Remodelling a Nanobody Interface with a HicA Toxin

A phenylalanine, next to last in the target chain, lent its aromatic ring to a site made of helices and the loops beside them. The target was a HicA family addiction module toxin from Chloroflexota, possibly a single domain of it, and the binder was a 119-residue nanobody. All structures and binding effects described here, however believable, came from calculation rather than measurement.

Target sequence: MTQKMPSLKPSEIIRALEKAGYRVVRHTGSHAILWKEGITRPIPVPVHPGELKRDLLSKIFKEAGFTEDQFLLFL

Starting nanobody: QVQLVESGGGLVQAGGSLRLSCAASGSTFSKNPFGWYRQAPGKQRELVAAITPNGIQGYADSVKGRFTISRDNAKNTVYLQMNSLKPGDTAVYYCNLFKEEGGFFVIYWGQGTQVTVSS

In silico complex, binder last:
């Protein structure tokens, strides 16, 4: 219970989402757009250098249906 | 609304096996990760295993190599095969589903199934 979500780069987030069945379907500007069959709302992930802001990271893994502890298992 | 019902718990000798089931209702089963958690008396609930919608498995270190999580989307059921059980695996086992509903994140839990491992 003491493990916290690490700071993550866009590539690490995208890799975890790909394990969850997402794929990059296009890029728009500085974002990779991830989608999987059965969802209505794609997930945009910024791909510029640097780590994602913590609140954006949290929104991304929750949108993918993970609790924080579950998401950590797939990093 | 989603309902989760665990089954398959019981009393087993150390070294034995059990298979837990988590039956889910609702249209979101095939789109969501699922988790198995356990809570022993006097301890906090802990994650045991999780499975992605496309079948990728994750495990806590304490159960790797002994437990296997799987899912059957046709039956809306998630399983936990528990082999080589130890007394330390004694706990109530819960499955969960986490999802966004209307701007809120909601966790659904089952009622739990007791697993008791005797030495």
């Amino acid at each position: 219970m003491t493990q916290k979500m690490p700071s993550l780069k866009p590539s690490e987030i995208i890799r975890a989402l790909e394990k969850a069945g997402y794929r990059v379907v296009r890029h728009t500007g500085s974002h990779a757009i991830l989608w999987k069959e059965g969802i209505t709302r794609p997930i945009p992930v910024p791909v510029h250098p640097g780590e994602l802001k913590r609140d954006l990271l949290s929104k991304i893994f929750k949108e993918a249906g993970f609790t924080e502890d579950q998401f950590l298992l797939f990093l | 609304q989603v309902q989760l019902v665990e089954s398959g718990g019981g009393l087993v000798q150390a070294g034995g096996s059990l298979r837990l089931s988590c039956a889910a209702s609702g249209s979101t089963f095939s789109k969501n990760p699922f988790g198995w958690y356990r809570q022993a008396p006097g301890k906090q609930r802990e994650l045991v295993a999780a499975i992605t919608p496309n079948g990728i498995q994750g495990y806590a270190d304490s159960v790797k190599g002994r437990f296997t999580i799987s899912r059957d989307n046709a039956k809306n059921t998630v399983y936990l095969q528990m082999n080589s059980l130890k007394p330390g695996d004694t706990a109530v086992y819960y499955c969960n589903l986490f999802k966004e509903e209307g701007g809120f994140f909601v966790i659904y839990w089952g009622q739990g199934t007791q697993v008791t491992v005797s030495s």

Residues are numbered sequentially along each chain, not by an antibody scheme. At the outset, the binder's CDR1 touched the target's loops at K36, G38, G65 and F66. CDR2 lay against target K19 to G21 and the phenylalanines F66 and F74, while CDR3 reached target K62, G65 to T67, and Q70. The framework also took part: binder Y37 hydrogen-bonded to target T67, D69 and Q70, and binder L47 rested on target D69, Q70 and L73. Each mutant was made by swaps in the binder and compared with the current lead, initially this starting design.

1. The mutant with K to L at position 31, N to V at 54, E to Y at 100 and F to V at 104 was predicted to bind more tightly. In CDR1, L31 kept the backbone hydrogen bond to target K36 and the packing on G38, but not the lysine's hydrogen bond to G38. In CDR2, V54 gave up a hydrogen bond to the target's K19 backbone and only grazed that stretch, while binder T52 and P53 gained packing on target K19 and A20, respectively. Positions 100 and 104 made no lasting contact before or after. Closer nonpolar packing may have outweighed the lost bonds, but no single swap could be credited. All four were carried forward.

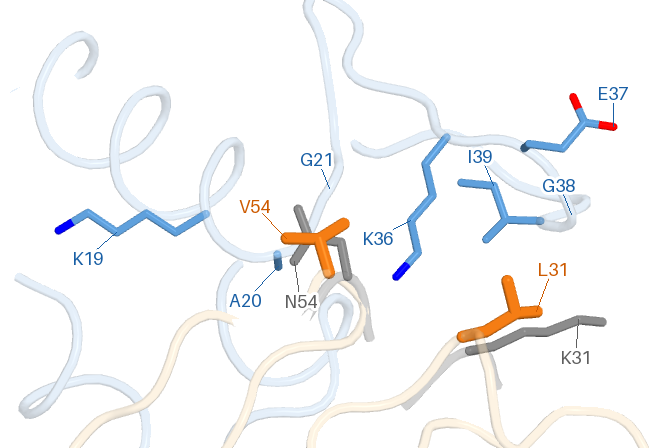
The swaps at binder positions 31 and 54, with old side chains in gray, new ones in orange, and target residues, including K19 to G21 and K36 to G38, in blue. In every panel, a dashed line is a polar contact in that particular model; the description keeps to bonds found in a majority of the models.

2. Computed binding went down sharply with P to G at position 33 and Q to N at 57. Binder P33, in CDR1, had rested on target G65 and F66, whereas glycine held no steady contact. Position 57 skimmed target F74 in either form. Binder Y100 picked up target K62, but T52 and P53 lost their hold on target K19 and A20. Removing the proline ring plausibly left a gap and loosened the loop, although the second swap may have contributed.

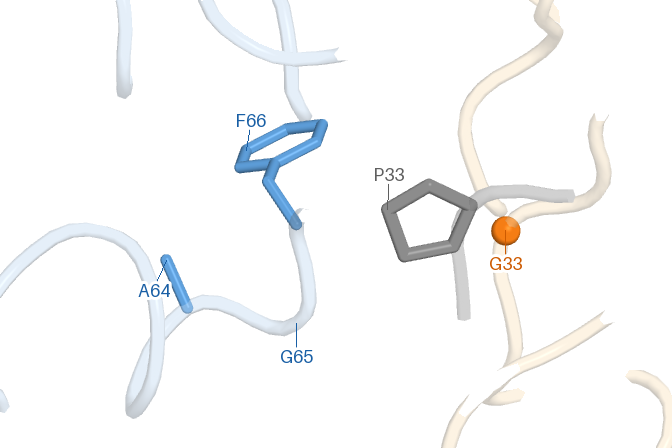
P to G at binder position 33, beside target A64, G65 and F66.

3. Q to F at position 57, tested alone, was disfavored by the calculation. This CDR2 residue only brushed target F74 before and after, so placing one aromatic ring near another produced no real packing. The contacts did not explain the decline.

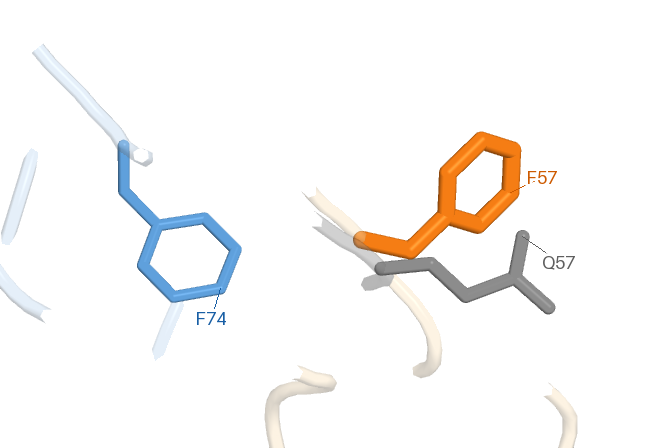
Q to F at binder position 57, with target F74.

4. P to T at position 33 was predicted to be advantageous. Threonine kept the packing on target F66 but not on G65, and binder A50 stopped packing on target Q70. The gain therefore did not come from added contacts. A small, branched side chain may have covered F66 adequately while freeing the backbone from proline's constraint. This mutant became the current lead.

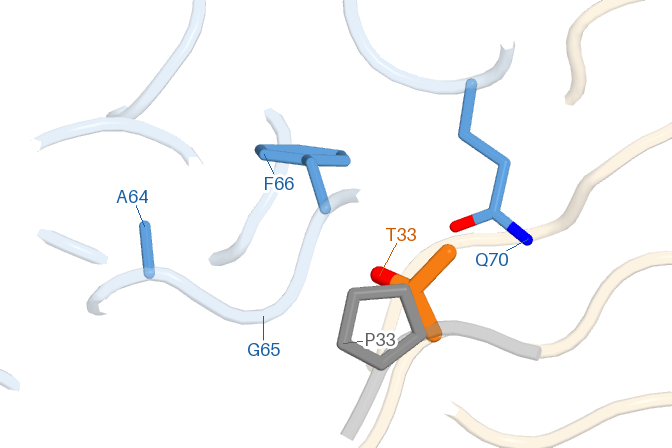
P to T at binder position 33, near target G65, F66 and Q70.

5. With I to V at position 56 and F to S at 105, the next mutant outperformed the current lead in silico. Valine preserved the CDR2 packing on target K19 and F74. In CDR3, F105 had lain against target K62 and E63, and serine hardly reached K62. Meanwhile binder Y100 gained packing on K62, and V54 settled on target G21. Trimming bulk may have let these neighbors seat better, though the two effects were not separated. Both swaps were kept.

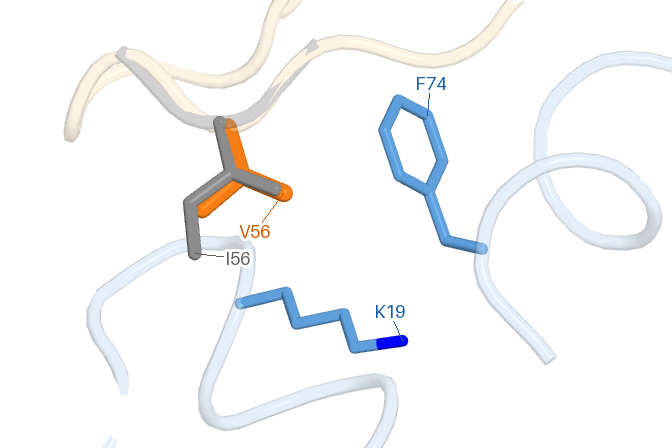
I to V at binder position 56, against target K19 and F74.

6. V to Q at position 54 was predicted to be severely damaging. Valine had packed on target G21, but the longer, polar glutamine lay against target K36 instead. Binder L31 lost its backbone hydrogen bond to K36, and T52 lost both its hydrogen bond and its packing at target K19. The spot seemed to suit a short side chain, with a longer one disturbing both CDR1 and CDR2.

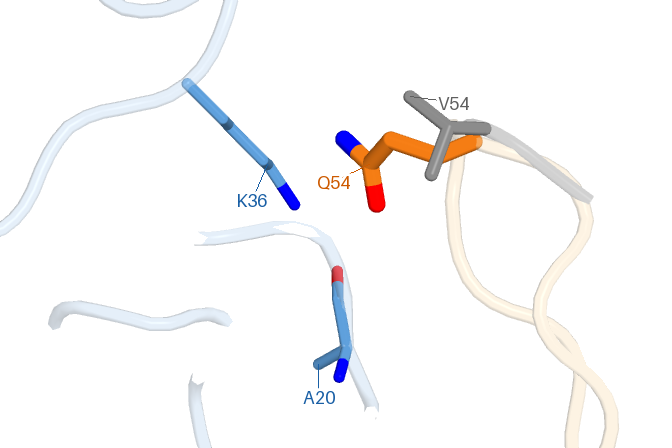
V to Q at binder position 54, near target A20 and K36, with the old binder laid onto the new pose.

7. The calculation strongly disfavored G to I at position 35. The glycine, at the end of CDR1, had made only glancing contact with target Q70, and the mutant gave no reliable bound arrangement. A branched side chain probably found no room there, suggesting that a residue can matter for the space it leaves.

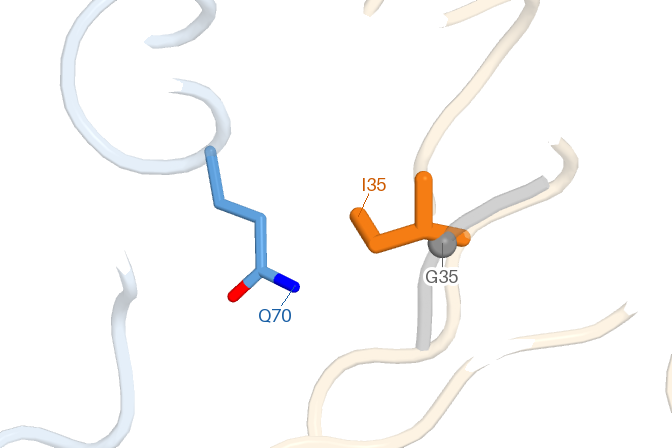
G to I at binder position 35, with target Q70.

8. E to V at position 101 was predicted to be tolerated, with essentially no change. Neither side chain at this CDR3 position engaged the target steadily, which was consistent with the small consequence of losing the charge. The swap was not retained.

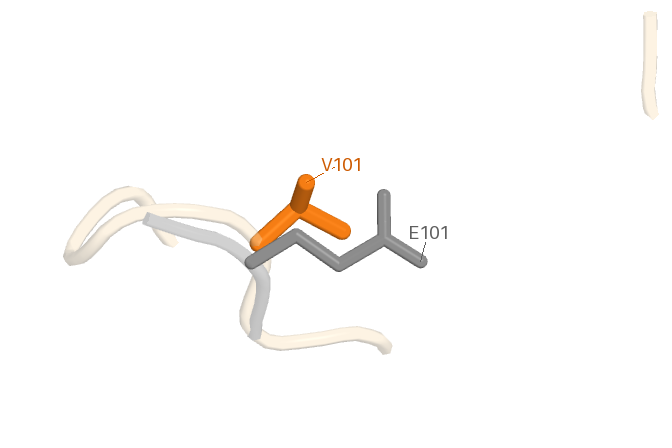
E to V at binder position 101, with no target residue close enough to be drawn.

9. Computed binding stayed about level after N to E at position 32. Although it lay between two contacting residues of CDR1, neither asparagine nor glutamate found a lasting partner on the target. The current lead kept its asparagine.

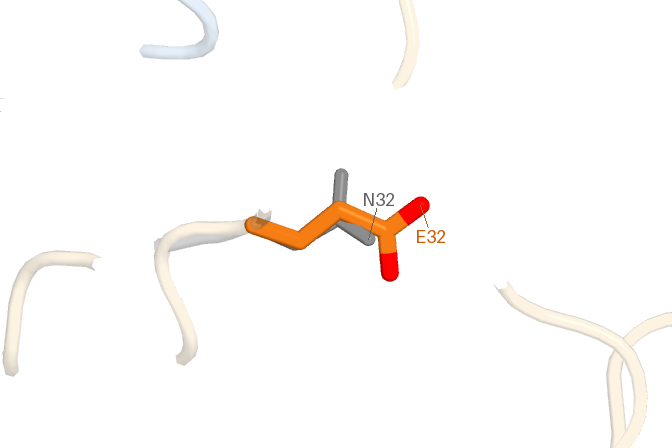
N to E at binder position 32, with no target residue within drawing range.

10. The mutant with I to L at position 51 underperformed in silico. Both isomers scarcely touched target F74, yet binder P53 lost its packing on target A20. Moving the side-chain branch may have altered the support beneath CDR2, an indirect cost of an apparently conservative swap.

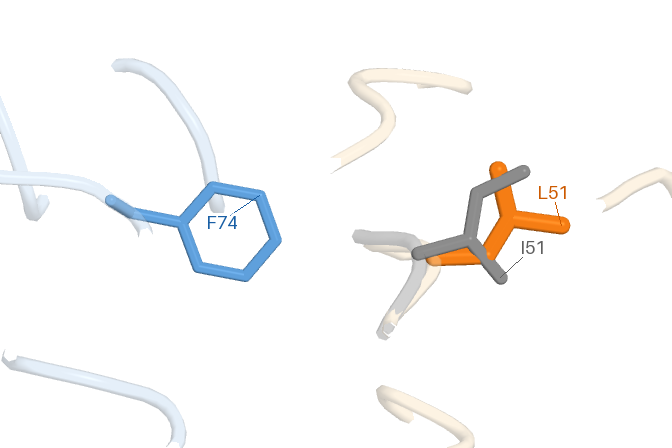
I to L at binder position 51, with target F74.

11. Combining G to I at position 58 with F to Y at 98 gave a mutant predicted to bind much more weakly. In CDR2, I58 turned a marginal contact into packing on target F66, L73 and F74. In CDR3, Y98 kept the phenylalanine's partners, target K62, G65, F66 and T67. Elsewhere, binder T33 traded packing on target F66 for a hydrogen bond to the G65 backbone, and A50 moved from target F74 to Q70. Binder V54 met target K36 as L31 lost its bond there. The new bulk may have displaced the binder, though the added hydroxyl could not be excluded as a cause.

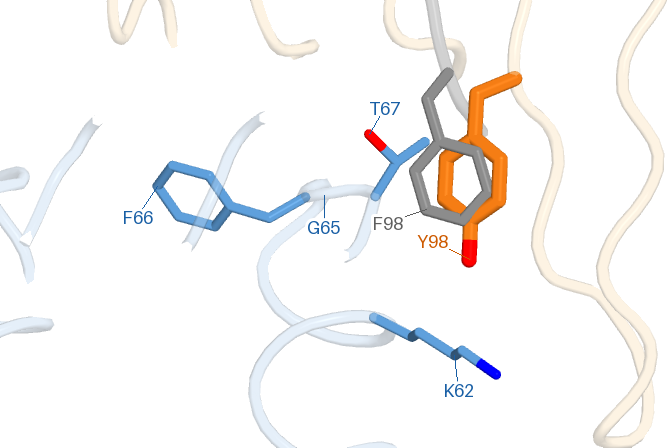
F to Y at binder position 98, against target K62, G65, F66 and T67.

12. Computed binding fell steeply with L to F at position 31, Y to E at 59, N to I at 96 and Y to W at 100. No dependable pose emerged. Previously, binder L31 had engaged target K36 and G38, Y59 had grazed L73, N96 had hydrogen-bonded to Q70, and Y100 had packed on K62 and E63. Isoleucine could not supply asparagine's side-chain hydrogen bond, but the loss could not be assigned to any one swap.

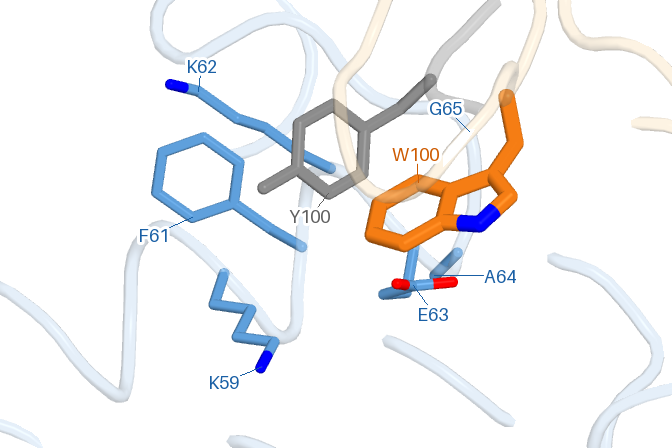
Y to W at binder position 100, near target K62 and E63, with the mutant laid onto the earlier design's pose.

13. T to M at position 33, together with P to F at 53, was predicted to be damaging. Methionine extended beyond target F66 to G65, Q70 and F74, while binder T52 lost its packing on F66. F53 left the proline's place on target A20 for G21 and K36. The larger side chains reached more of the target, but perhaps at the expense of a neighbor that had already fitted well.

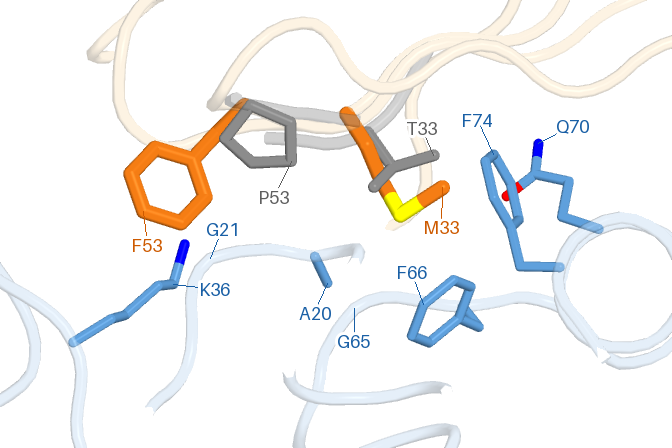
T to M at binder position 33 and P to F at 53, among target A20, G21, K36, F66 and F74.

14. A to R at position 50 was heavily disfavored by the calculation. The alanine's methyl group, in CDR2, had packed on target F74, and with arginine the complex could not be modelled convincingly. A long, charged side chain was probably too large and too polar for this close, hydrophobic contact.

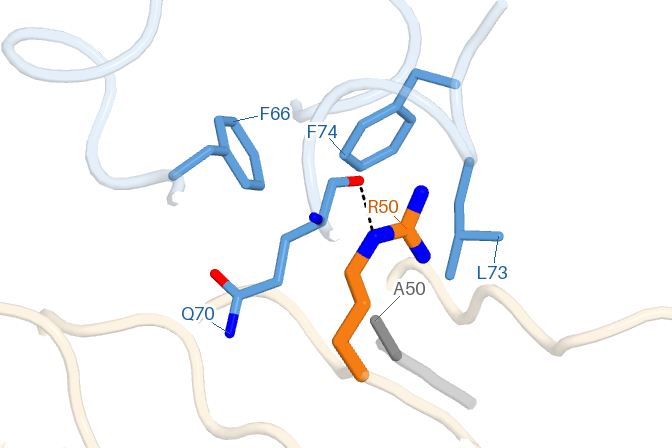
A to R at binder position 50, near target F66, Q70, L73 and F74.

15. The mutant carrying T to I at position 52 and V to P at 56 underperformed by a wide margin in silico. Binder T52 had hydrogen-bonded to the target's K19 backbone and packed on K19, A20, F66 and F74. Isoleucine, which lacks the hydroxyl, retained only A20 and F66. P56 exchanged target K19 and F74 for A20. Binder T33 shifted from target F66 to the G65 backbone, A50 shifted from F74 to Q70, and V54 replaced L31 in bonding to K36. Together the swaps appeared to release CDR2 from K19 and F74.

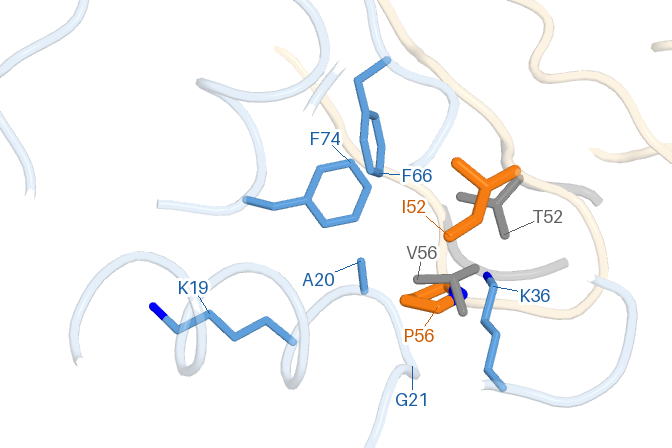
T to I at binder position 52 and V to P at 56, near target K19, A20, F66 and F74, with the old binder laid onto the new pose.

16. Much weaker binding was predicted for I to M at position 51, P to L at 53, F to Y at 98 and Y to K at 100. M51 remained marginal to target F74, and L53 left target A20 and merely brushed K36. Y98 replaced packing on target K62 with a hydrogen bond to its backbone, while K100 exchanged tyrosine's packing for a salt bridge to target E63. Binder Q44 also bonded to the backbone of target M1, but T33 lost target F66. The new polar links, likely in competition with water, may not have repaid the lost packing.

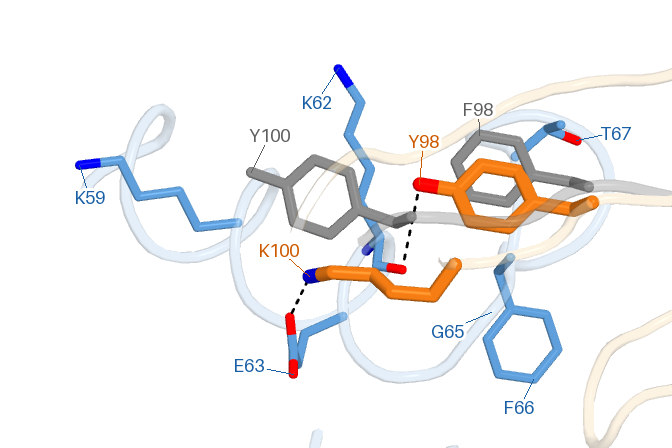
F to Y at binder position 98 and Y to K at 100, beside target K62, E63 and G65 to T67.

17. The combination of T to L at position 33, G to A at 58, F to N at 98 and S to K at 105 was predicted to be highly damaging. L33 spread from target F66 onto Q70 and F74, and binder T52 lost F66, as it had with M33. A58 packed on target L73 and F74, and K105 only skimmed target F66 and T67. N98 hydrogen-bonded to target Q70 but abandoned the surface from K62 to T67 that the ring had covered. That loss was a plausible cause, though it was not isolated.

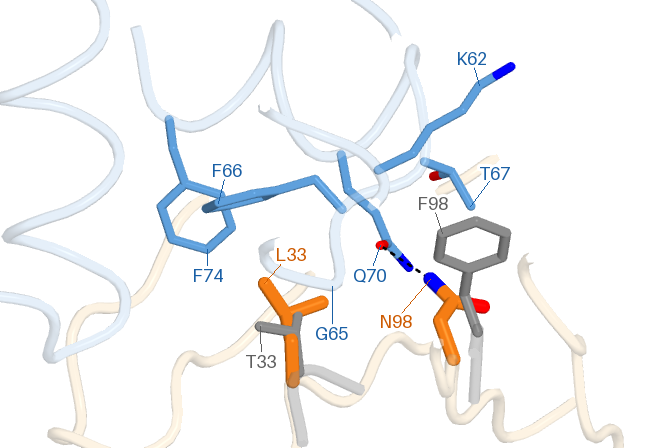
F to N at binder position 98 and T to L at 33, among target K62, G65 to T67, Q70 and F74.

18. Computed binding dropped greatly with L to F at position 31 and Y to A at 100. F31 preserved the backbone bond to target K36 and the packing on G38, and added E37. A100 still touched target E63 but no longer K62. Losing the ring's cover over the lysine's aliphatic stem may have been costly, although F31 could also have fitted poorly.

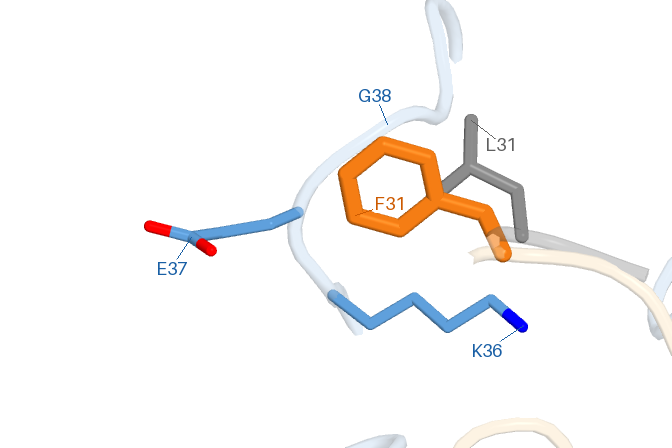
L to F at binder position 31, beside target K36, E37 and G38.

19. F to W at position 98, paired with Y to W at 100, was strongly disfavored by the calculation. W98 gained a hydrogen bond to the target's K62 backbone and kept packing on K62, G65 and T67, but lost F66. W100 retained target E63 and lost K62. Aromatic character alone was evidently insufficient, and the larger rings may have been unable to lie side by side as the originals had.

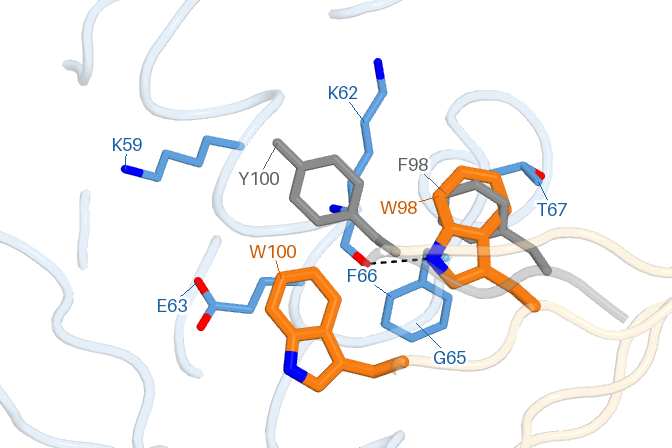
F to W at binder position 98 and Y to W at 100, near target K62, E63 and G65 to T67.

The best design was mutant 5, which held L31, T33, V54, V56, Y100, V104 and S105. It was predicted to bind far more tightly than the starting nanobody, and its interface was modelled with confidence.

Final nanobody: QVQLVESGGGLVQAGGSLRLSCAASGSTFSLNTFGWYRQAPGKQRELVAAITPVGVQGYADSVKGRFTISRDNAKNTVYLQMNSLKPGDTAVYYCNLFKYEGGVSVIYWGQGTQVTVSS

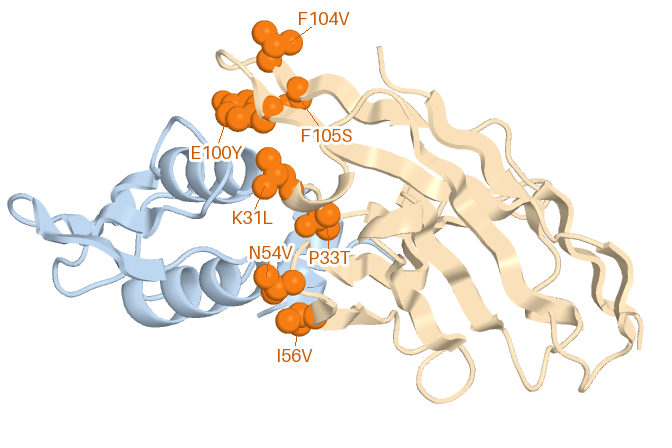
The whole final complex, with the target in pale blue, the binder in pale orange, and side chains that differ from the start as orange spheres.

The predictions favored compact side chains around the target's F66 and F74 and the adjoining K19 to G21. Binder T33, A50, T52, P53, V54 and V56 covered this surface, with T52 also hydrogen-bonding to the K19 backbone. The target's stretch from K62 to T67 was best served by moderately sized rings, binder F98 and Y100, although neither was changed in isolation. Binder L31 held the target's K36 to G38 loop. Binder Y37 and N96 supplied polar partners around target Q70, with L47 packing alongside, but Y37 and L47 were never varied. Positions 32 and 101 each tolerated the swap tested.

The calculations argued against bulk at binder positions 35 and 50, a long polar residue at 54, phenylalanine at 57 and leucine at 51. Less certainly, because the swaps came in groups, they disfavored larger residues at 33, 53 and 58, and replacement of T52, F98 or Y100. Extra contacts, hydrogen bonds and even a salt bridge did not improve predicted binding when they came at the expense of the existing close packing.